User: The target is a bacterial DUF503 domain-containing protein.

Target sequence: MIIGVRTFDLYIPGCRSLKEKRFVVKSLRDKIRSRFNVSVAEVDHHDLWQRVKIAVVVVNTSADYTNGLLDKVLQIVESERRVNIIEIQTELL

Starting nanobody, with both chains numbered sequentially: QVQLQESGGGLVQAGGSLRLSCAASGGTSNLVLMGWFRQAPGKEREFVAASSWAGVRTYYADSVRGRFTISRDNAKNTVYLEMNSLKPEDTAVYYCAALRGFYDDEITAEGVSFWGQGTQVTVSS

A model of the two together, with the target as the first chain:
């Protein structure tokens, strides 16, 4: 059993409210979940307007498939023009 | 540890072209950006160009925009810098750089996590 976790620490320039942040985060989560069978959660910076940390988690039997899926998720996050990636962390369990 | 290996430097006449490459090896899974800085004699190291790790976004210093193109081969963990319309003021040691993070879209030498050894580019008139 392989548990893949990738966290994305994101900056949202120009965001002026928690409501605006929630819209951006929901949009990003929906894009990821529409393409992949993964869990996506906001895991830090809940009270900050311009900051969010999201975690993407997947369970599989193959490390190569898991890494490939997490790389495709990275591409989706990089394509979201409303956010900038500050930092990522990746772990296979 | 991430290891960065540059190649492709050399001597070229003004108006000419060069292509630099940089291959990354080691623990690259947490890298966010990969790109190039340069340092001319007696000057500080300055940003040239960078690509996001998945290759979706590119960043350029104003002095090279329109003349240099950065690209990435994800299968080889390699970034390329195509340098066209080269000028004598482009003469410098070019350093490959990899970042584990950056803030506010500012790409500065202080934010670089790993450096290559550098490759000399010399543009003669």
């Amino acid at each position: 059993m392989i548990i893949g976790v990738r966290t994305f620490d994101l900056y949202i320039p120009g965001c002026r409210s928690l409501k605006e942040k929630r819209f951006v985060v929901k949009s990003l989560r929906d894009k990821i979940r529409s393409r992949f069978n993964v869990s996506v959660a906001e895991v830090d910076h809940h009270d900050l307007w311009q900051r969010v940390k999201i975690a993407v988690v997947v369970v599989n039997t193959s490390a190569d498939y898991t890494n490939g899926l997490l790389d495709k998720v990275l591409q989706i996050v990089e394509s979201e023009r409303r956010v900038n990636i500050i930092e990522i962390q990746t772990e296979l369990l | 540890q991430v290891q960065l290996q540059e190649s492709g430097g050399g001597l070229v006449q003004a108006g000419g072209s060069l292509r630099l490459s940089c291959a990354a090896s080691g623990g690259t899974s947490n890298l966010v950006l990969m790109g190039w800085f340069r340092q001319a004699p007696g000057k500080e190291r300055e940003f040239v160009a960078a690509s996001s790790w998945a290759g979706v976004r590119t960043y350029y210093a104003d002095s090279v925009r329109g003349r240099f193109t950065i690209s990435r081969d994800n299968a080889k963990n390699t970034v390329y810098l195509e340098m066209n319309s080269l000028k004598p003021e482009d003469t410098a040691v070019y350093y490959c750089a990899a970042l584990r993070g950056f803030y506010d879209d500012e790409i500065t030498a202080e934010g670089v996590s790993f450096w290559g050894q550098g490759t000399q580019v010399t543009v003669s008139s």

Advisor: Every structure and effect described here comes from computational prediction, not measurement.

User: Is predicted binding lower or higher after the binder changes L31I, A54Y and D105Y?

Advisor: Lower, so the starting design remains the reference. In CDR2, A54 packs against the target's helix at L74, Q75 and E78, while L31 only grazes target I88 and D105 has no steady contact. The variant has no reliable pose. Tyrosine may crowd the helix, but the three changes cannot be separated.

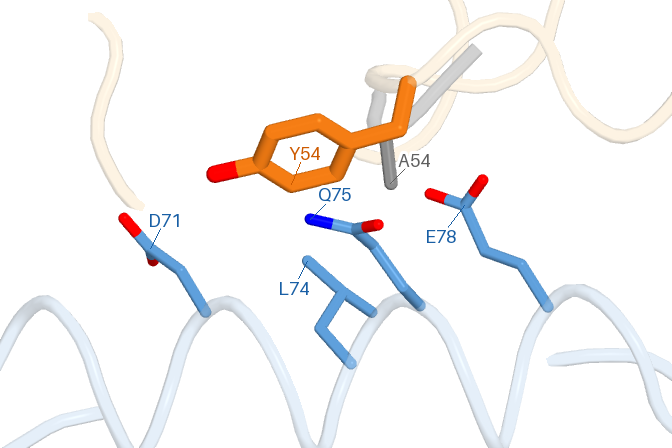
A54Y near target D71, L74, Q75 and E78, with the old side chain gray, the new one orange and target residues blue. The close-ups each come from a single predicted structure, whose polar contacts are dashed; some don't hold up in repeat predictions, and the text doesn't count them.

User: Does the F102Y variant retain less predicted affinity than the reference?

Advisor: No, it holds more and becomes the reference. This CDR3 residue pairs its backbone with a target strand, and the hydrogen bond moves from I86 to I85. Binder D104 gains a hydrogen bond to target N84, while binder V32 stops packing on E87. The new hydroxyl has no evident partner, so the benefit may come from the loop settling differently.

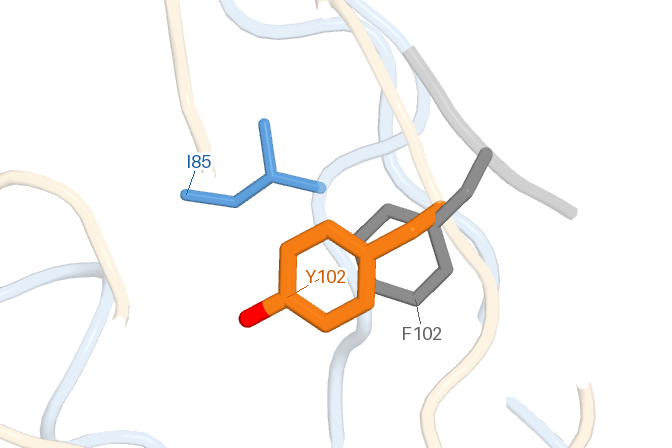
F102Y beside target I85.

User: Do you expect Y103F to push affinity up or down?

Advisor: Down. Binder Y103 packs against target Y11 and I86, whereas phenylalanine keeps only I86. The binder also loses Y102's backbone bond and N30's packing on target I88. The hydroxyl may help position CDR3, and the tyrosine stays.

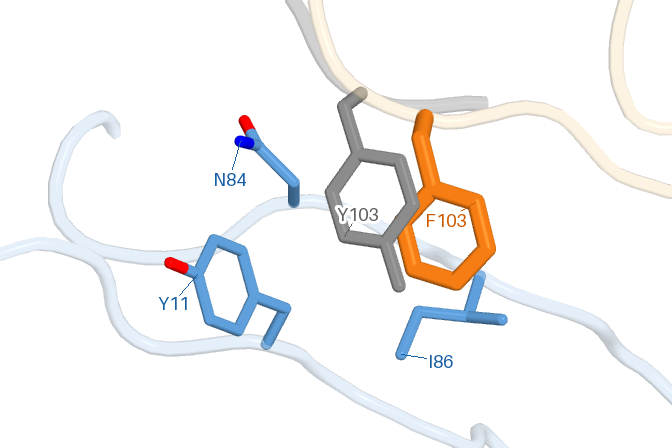
Y103F near target Y11, N84 and I86.

User: Do S29W, N30D and R57I together improve or spoil modelled binding?

Advisor: They spoil it badly, leaving no dependable pose. In CDR1, S29 only brushes the target, but N30 hydrogen-bonds to target Q89 and T90. In CDR2, R57 bonds to the target backbone at E78, E80 and V83. Aspartate lacks asparagine's side-chain donor and isoleucine has none either, so either change could be responsible, as could the bulky tryptophan.

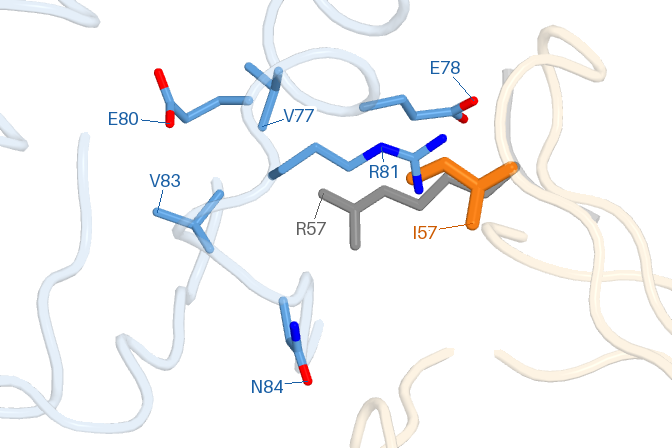
R57I laid onto the earlier pose, near target E78, E80, R81 and V83.

User: Suppose G55R, R57M and Y102M are introduced. Is binding predicted to drop?

Advisor: Yes, steeply, and the complex cannot be modelled with confidence. All three positions make hydrogen bonds in the reference: G55 to target E78, R57 to the backbone around the helix end, and Y102 to I85. Methionine cannot reproduce arginine's bonds, though this design does not isolate that change.

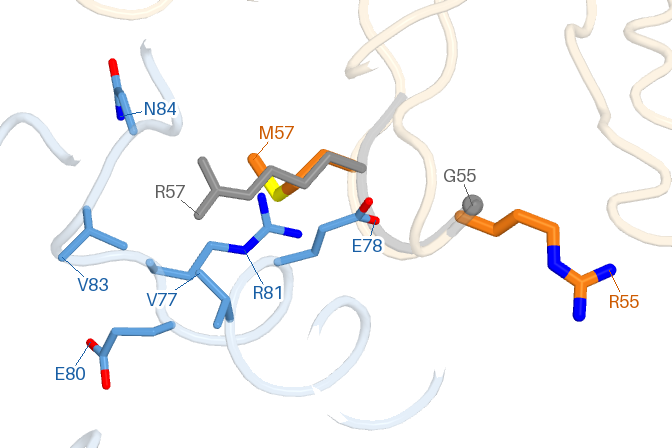
R57M and G55R laid onto the earlier pose, near target E78, E80, R81 and V83.

User: With G55R alone, is predicted binding lower or higher?

Advisor: Much lower, again without a reliable pose. Binder G55 offers a backbone hydrogen bond to target E78. Arginine might seem a natural partner for glutamate, but this turn probably depends on glycine's small size or unusual backbone angles. The change is sufficient to undo the modelled complex without the two methionines.

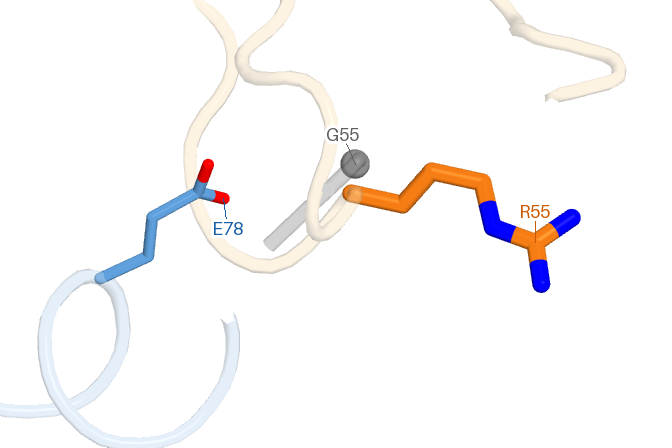
G55R laid onto the earlier pose, beside target E78.

User: Does S52K leave less predicted affinity than the reference has?

Advisor: Yes, far less. In CDR2, S52 both hydrogen-bonds to target E78 and packs against it. With lysine, no convincing pose emerges. The serine hydroxyl works at short range, and a long side chain probably has no room there, even with a complementary charge.

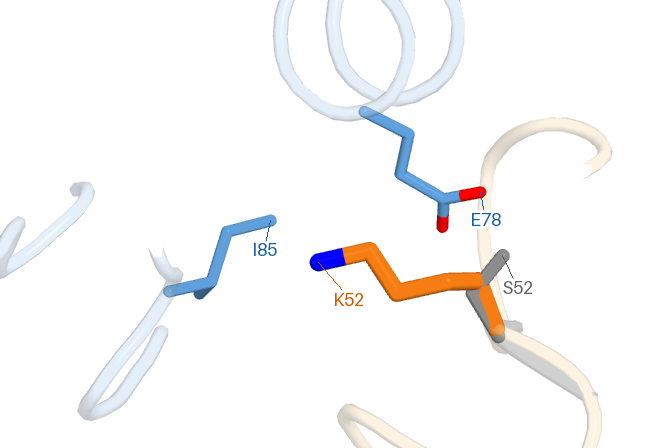
S52K laid onto the earlier pose, near target E78 and I85.

User: Which way is Y102E expected to push affinity?

Advisor: Sharply down, with no trustworthy placement of the binder. Y102 bonds to target I85 through its backbone, which glutamate could do in principle. The side chain therefore seems to matter too, perhaps because a charge is costly beside the target's nonpolar I85 and I86.

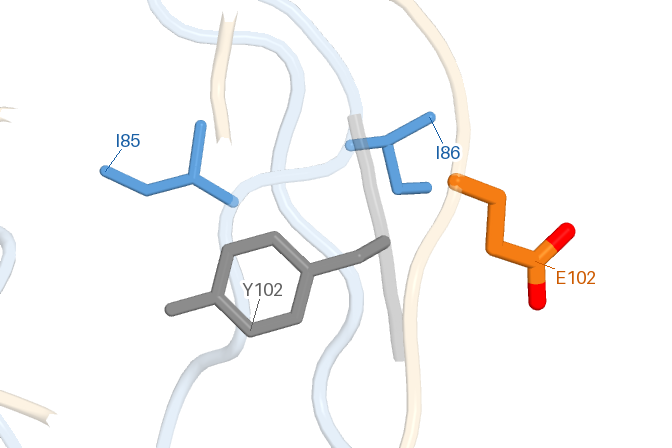
Y102E near target I85 and I86.

User: Does R57L tend to improve or spoil binding in the predictions?

Advisor: It spoils it severely, and the pose becomes uncertain. Binder R57 packs against target R81, so leucine would remove a close pairing of positive charges. However, it also gives up the hydrogen bonds to the backbone of target E78, E80 and V83, which appear to matter far more.

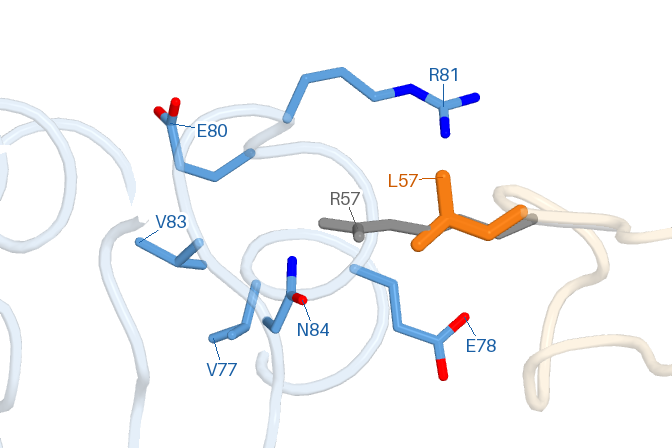
R57L laid onto the earlier pose, near target E78, E80, R81 and V83.

User: Assume R57N instead. Is binding predicted to drop?

Advisor: Yes, by a lot. Asparagine still bonds to the target backbone at E78, but not at E80 or V83. The binder's Y102 and D104 also lose their bonds to target I85 and N84. Polarity alone seems insufficient without arginine's reach and multiple donors.

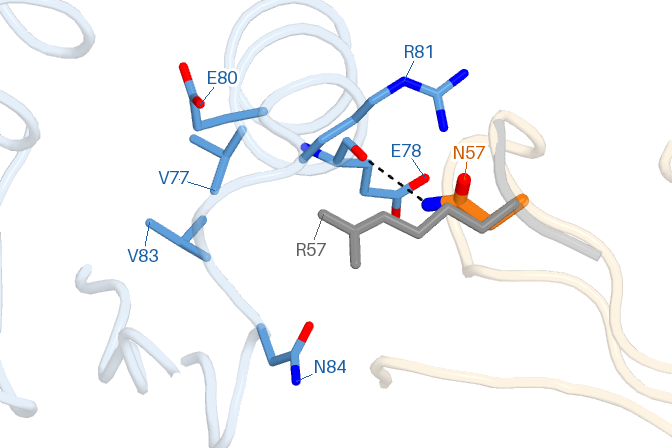
R57N near target E78, E80, R81 and V83.

User: Is modelled binding lower or higher after L31K?

Advisor: Lower. Either residue at this CDR1 position just skims target I88, and the differences lie elsewhere. Binder G101 and Y103 gain bonds to target I86 and R51, while Y102 and D104 lose theirs to I85 and N84, and N30 stops packing on I88. Leucine may support the loops indirectly, but its own contacts don't explain the result.

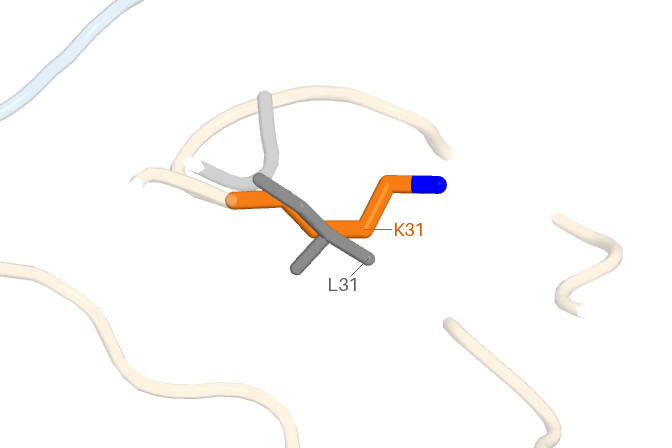
L31K, with no target residue close enough to be drawn.

User: Does the R57K variant retain less predicted affinity than the reference?

Advisor: Yes, though the loss is milder than with leucine or asparagine. Lysine keeps the positive charge, yet only grazes target E78 and V83 and makes none of arginine's hydrogen bonds. This suggests that the broad, flat guanidinium group is what fits the target backbone here.

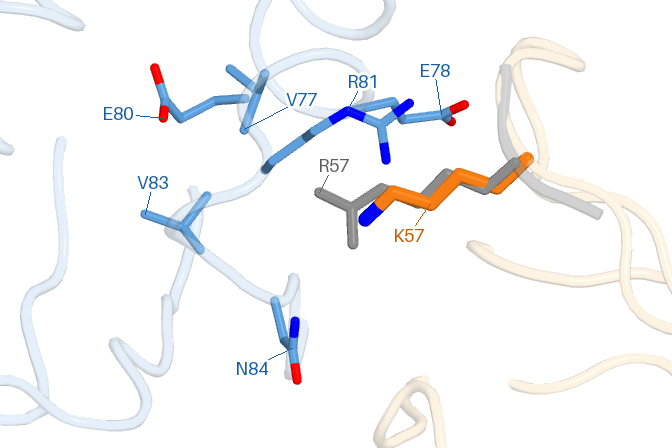
R57K near target E78, E80, R81 and V83.

User: In your view, does S52W move predicted affinity up or down?

Advisor: Far down, and no firm pose is found. Tryptophan replaces the small hydroxyl that bonds to target E78 with a large ring system. As with lysine, crowding is the likely cause.

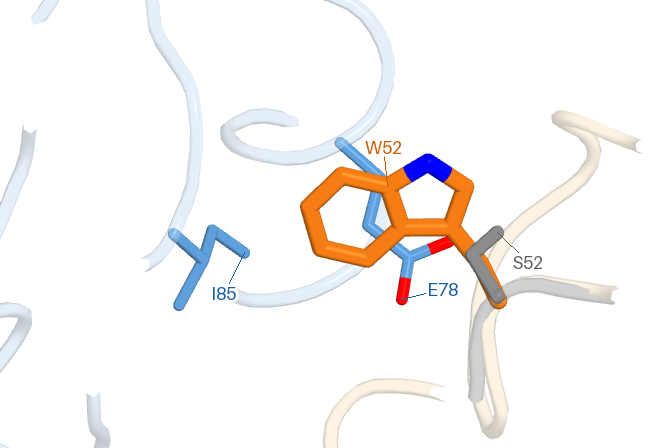
S52W laid onto the earlier pose, near target E78 and I85.

User: Is S52R expected to improve or spoil binding?

Advisor: To spoil it greatly. Arginine could in principle replace serine's hydrogen bond with a salt bridge to target E78, but the model cannot place this binder reliably. Large residues fare poorly here whether charged or aromatic, which points to limited space.

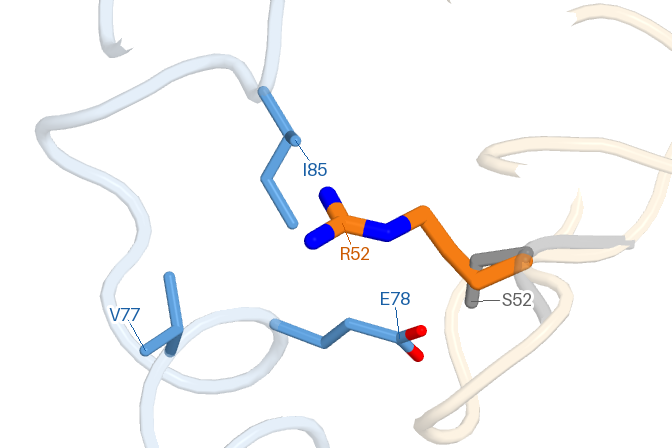
S52R laid onto the earlier pose, near target V77, E78 and I85.

User: If W53F is introduced, is binding predicted to drop?

Advisor: No, it is predicted to rise, and this design, carrying F102Y and W53F, becomes the reference. The CDR2 residue keeps its backbone bond to target E78 and its packing on L74, and now also packs on D71. Binder Y103 gains a backbone bond to target N84 as D104 loses its bond there, and N30 loses its bond to the T90 backbone. The smaller ring may sit more comfortably against the helix.

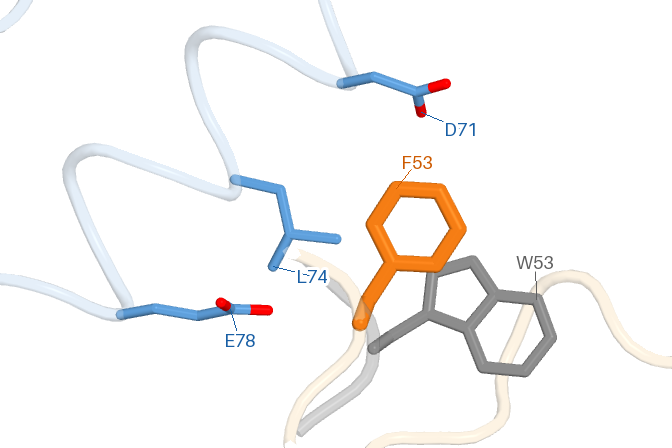
W53F near target D71, L74 and E78.

User: On this reference, is predicted binding lower or higher after R57N?

Advisor: Much lower, this time with no credible pose. Here binder R57 bonds to target N84 as well as the backbone of E78, E80 and V83. Asparagine is presumably too short to span them, and F53 does not compensate.

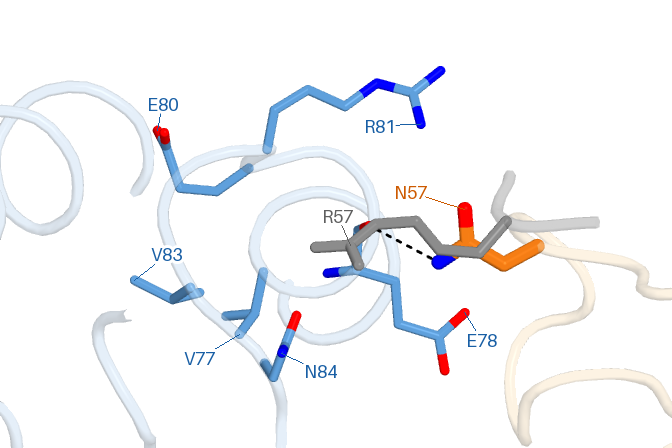
R57N near target E78, E80, V83 and N84.

User: Does a variant with F53M, G101R and Y102L retain less predicted affinity than the reference?

Advisor: No, it holds much more and becomes the reference. Binder G101 only brushes target I85 and I86, whereas R101 forms a salt bridge with E87. L102 pairs its backbone with target I86, where Y102 pairs with I85 and packs on N84. M53 keeps the backbone bond to target E78 but gives up the packing on D71 and L74.

Elsewhere, binder S29 and N30 gain contacts with target T90, while Y103 loses those with Y11 and N84. The salt bridge is a plausible contributor, but no single change can be credited.

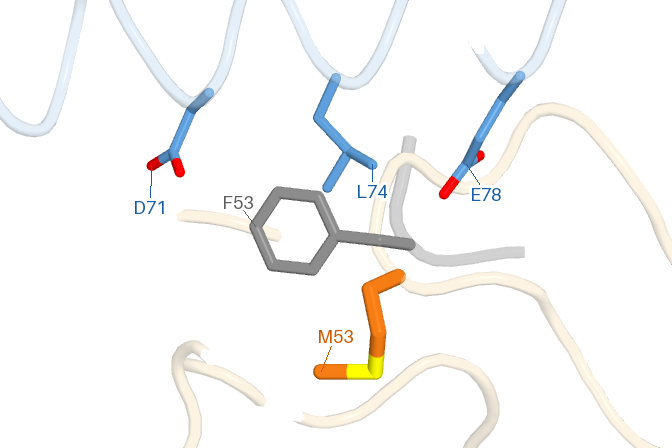
F53M near target D71, L74 and E78.

User: Do you expect L102P to push affinity up or down?

Advisor: Down. Proline has no backbone NH, which probably explains why the bond to target I86 disappears, leaving only faint contact with I85 and I86. Binder Y103 also stops packing on I86, and binder R101 comes close to the like-charged target R51. Leucine stays.

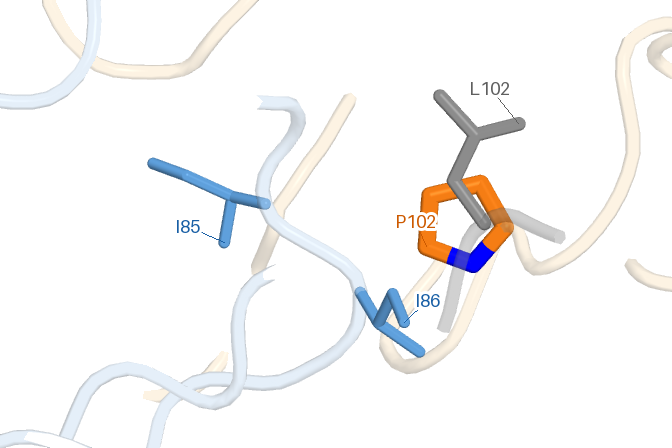
L102P near target I85 and I86.

User: Which design is best overall, and what does this target want from a binder?

Advisor: The best carries W53M, G101R and F102L relative to the start. It is predicted to bind far better, with a confidently modelled interface.

Final sequence: QVQLQESGGGLVQAGGSLRLSCAASGGTSNLVLMGWFRQAPGKEREFVAASSMAGVRTYYADSVRGRFTISRDNAKNTVYLEMNSLKPEDTAVYYCAALRRLYDDEITAEGVSFWGQGTQVTVSS

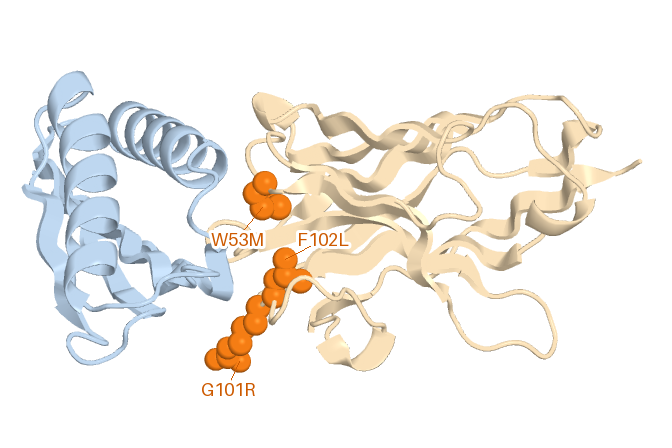
The whole final complex, with the target pale blue, the binder pale orange and side chains that differ from the start as orange spheres.

The predictions favor a binder that holds both the target's helix around E78 and its strand from N84 to T90. At the helix, CDR2 surrounds E78 with hydrogen bonds. It does best with a small serine at 52, glycine at 55 and arginine at 57, which reaches the target backbone at the helix end and the following loop. Binder A54 and V56 supply compact packing, and position 53 accepts nonpolar residues smaller than tryptophan.

Along the strand, the favored binder has N30 bonding to target Q89 and T90, V32 packing on E87 and I88, and R101 pairing with E87, although that arginine is only tested alongside other changes. Position 102 suits an uncharged residue with a free backbone NH, such as tyrosine or leucine, and 103 prefers tyrosine to phenylalanine.

The predictions argue against bulk at binder position 52, arginine at 55, replacing R57 even with lysine, lysine at 31, and glutamate or proline at 102. Around target E78, close fit and hydrogen-bond geometry appear to count for more than added positive charge.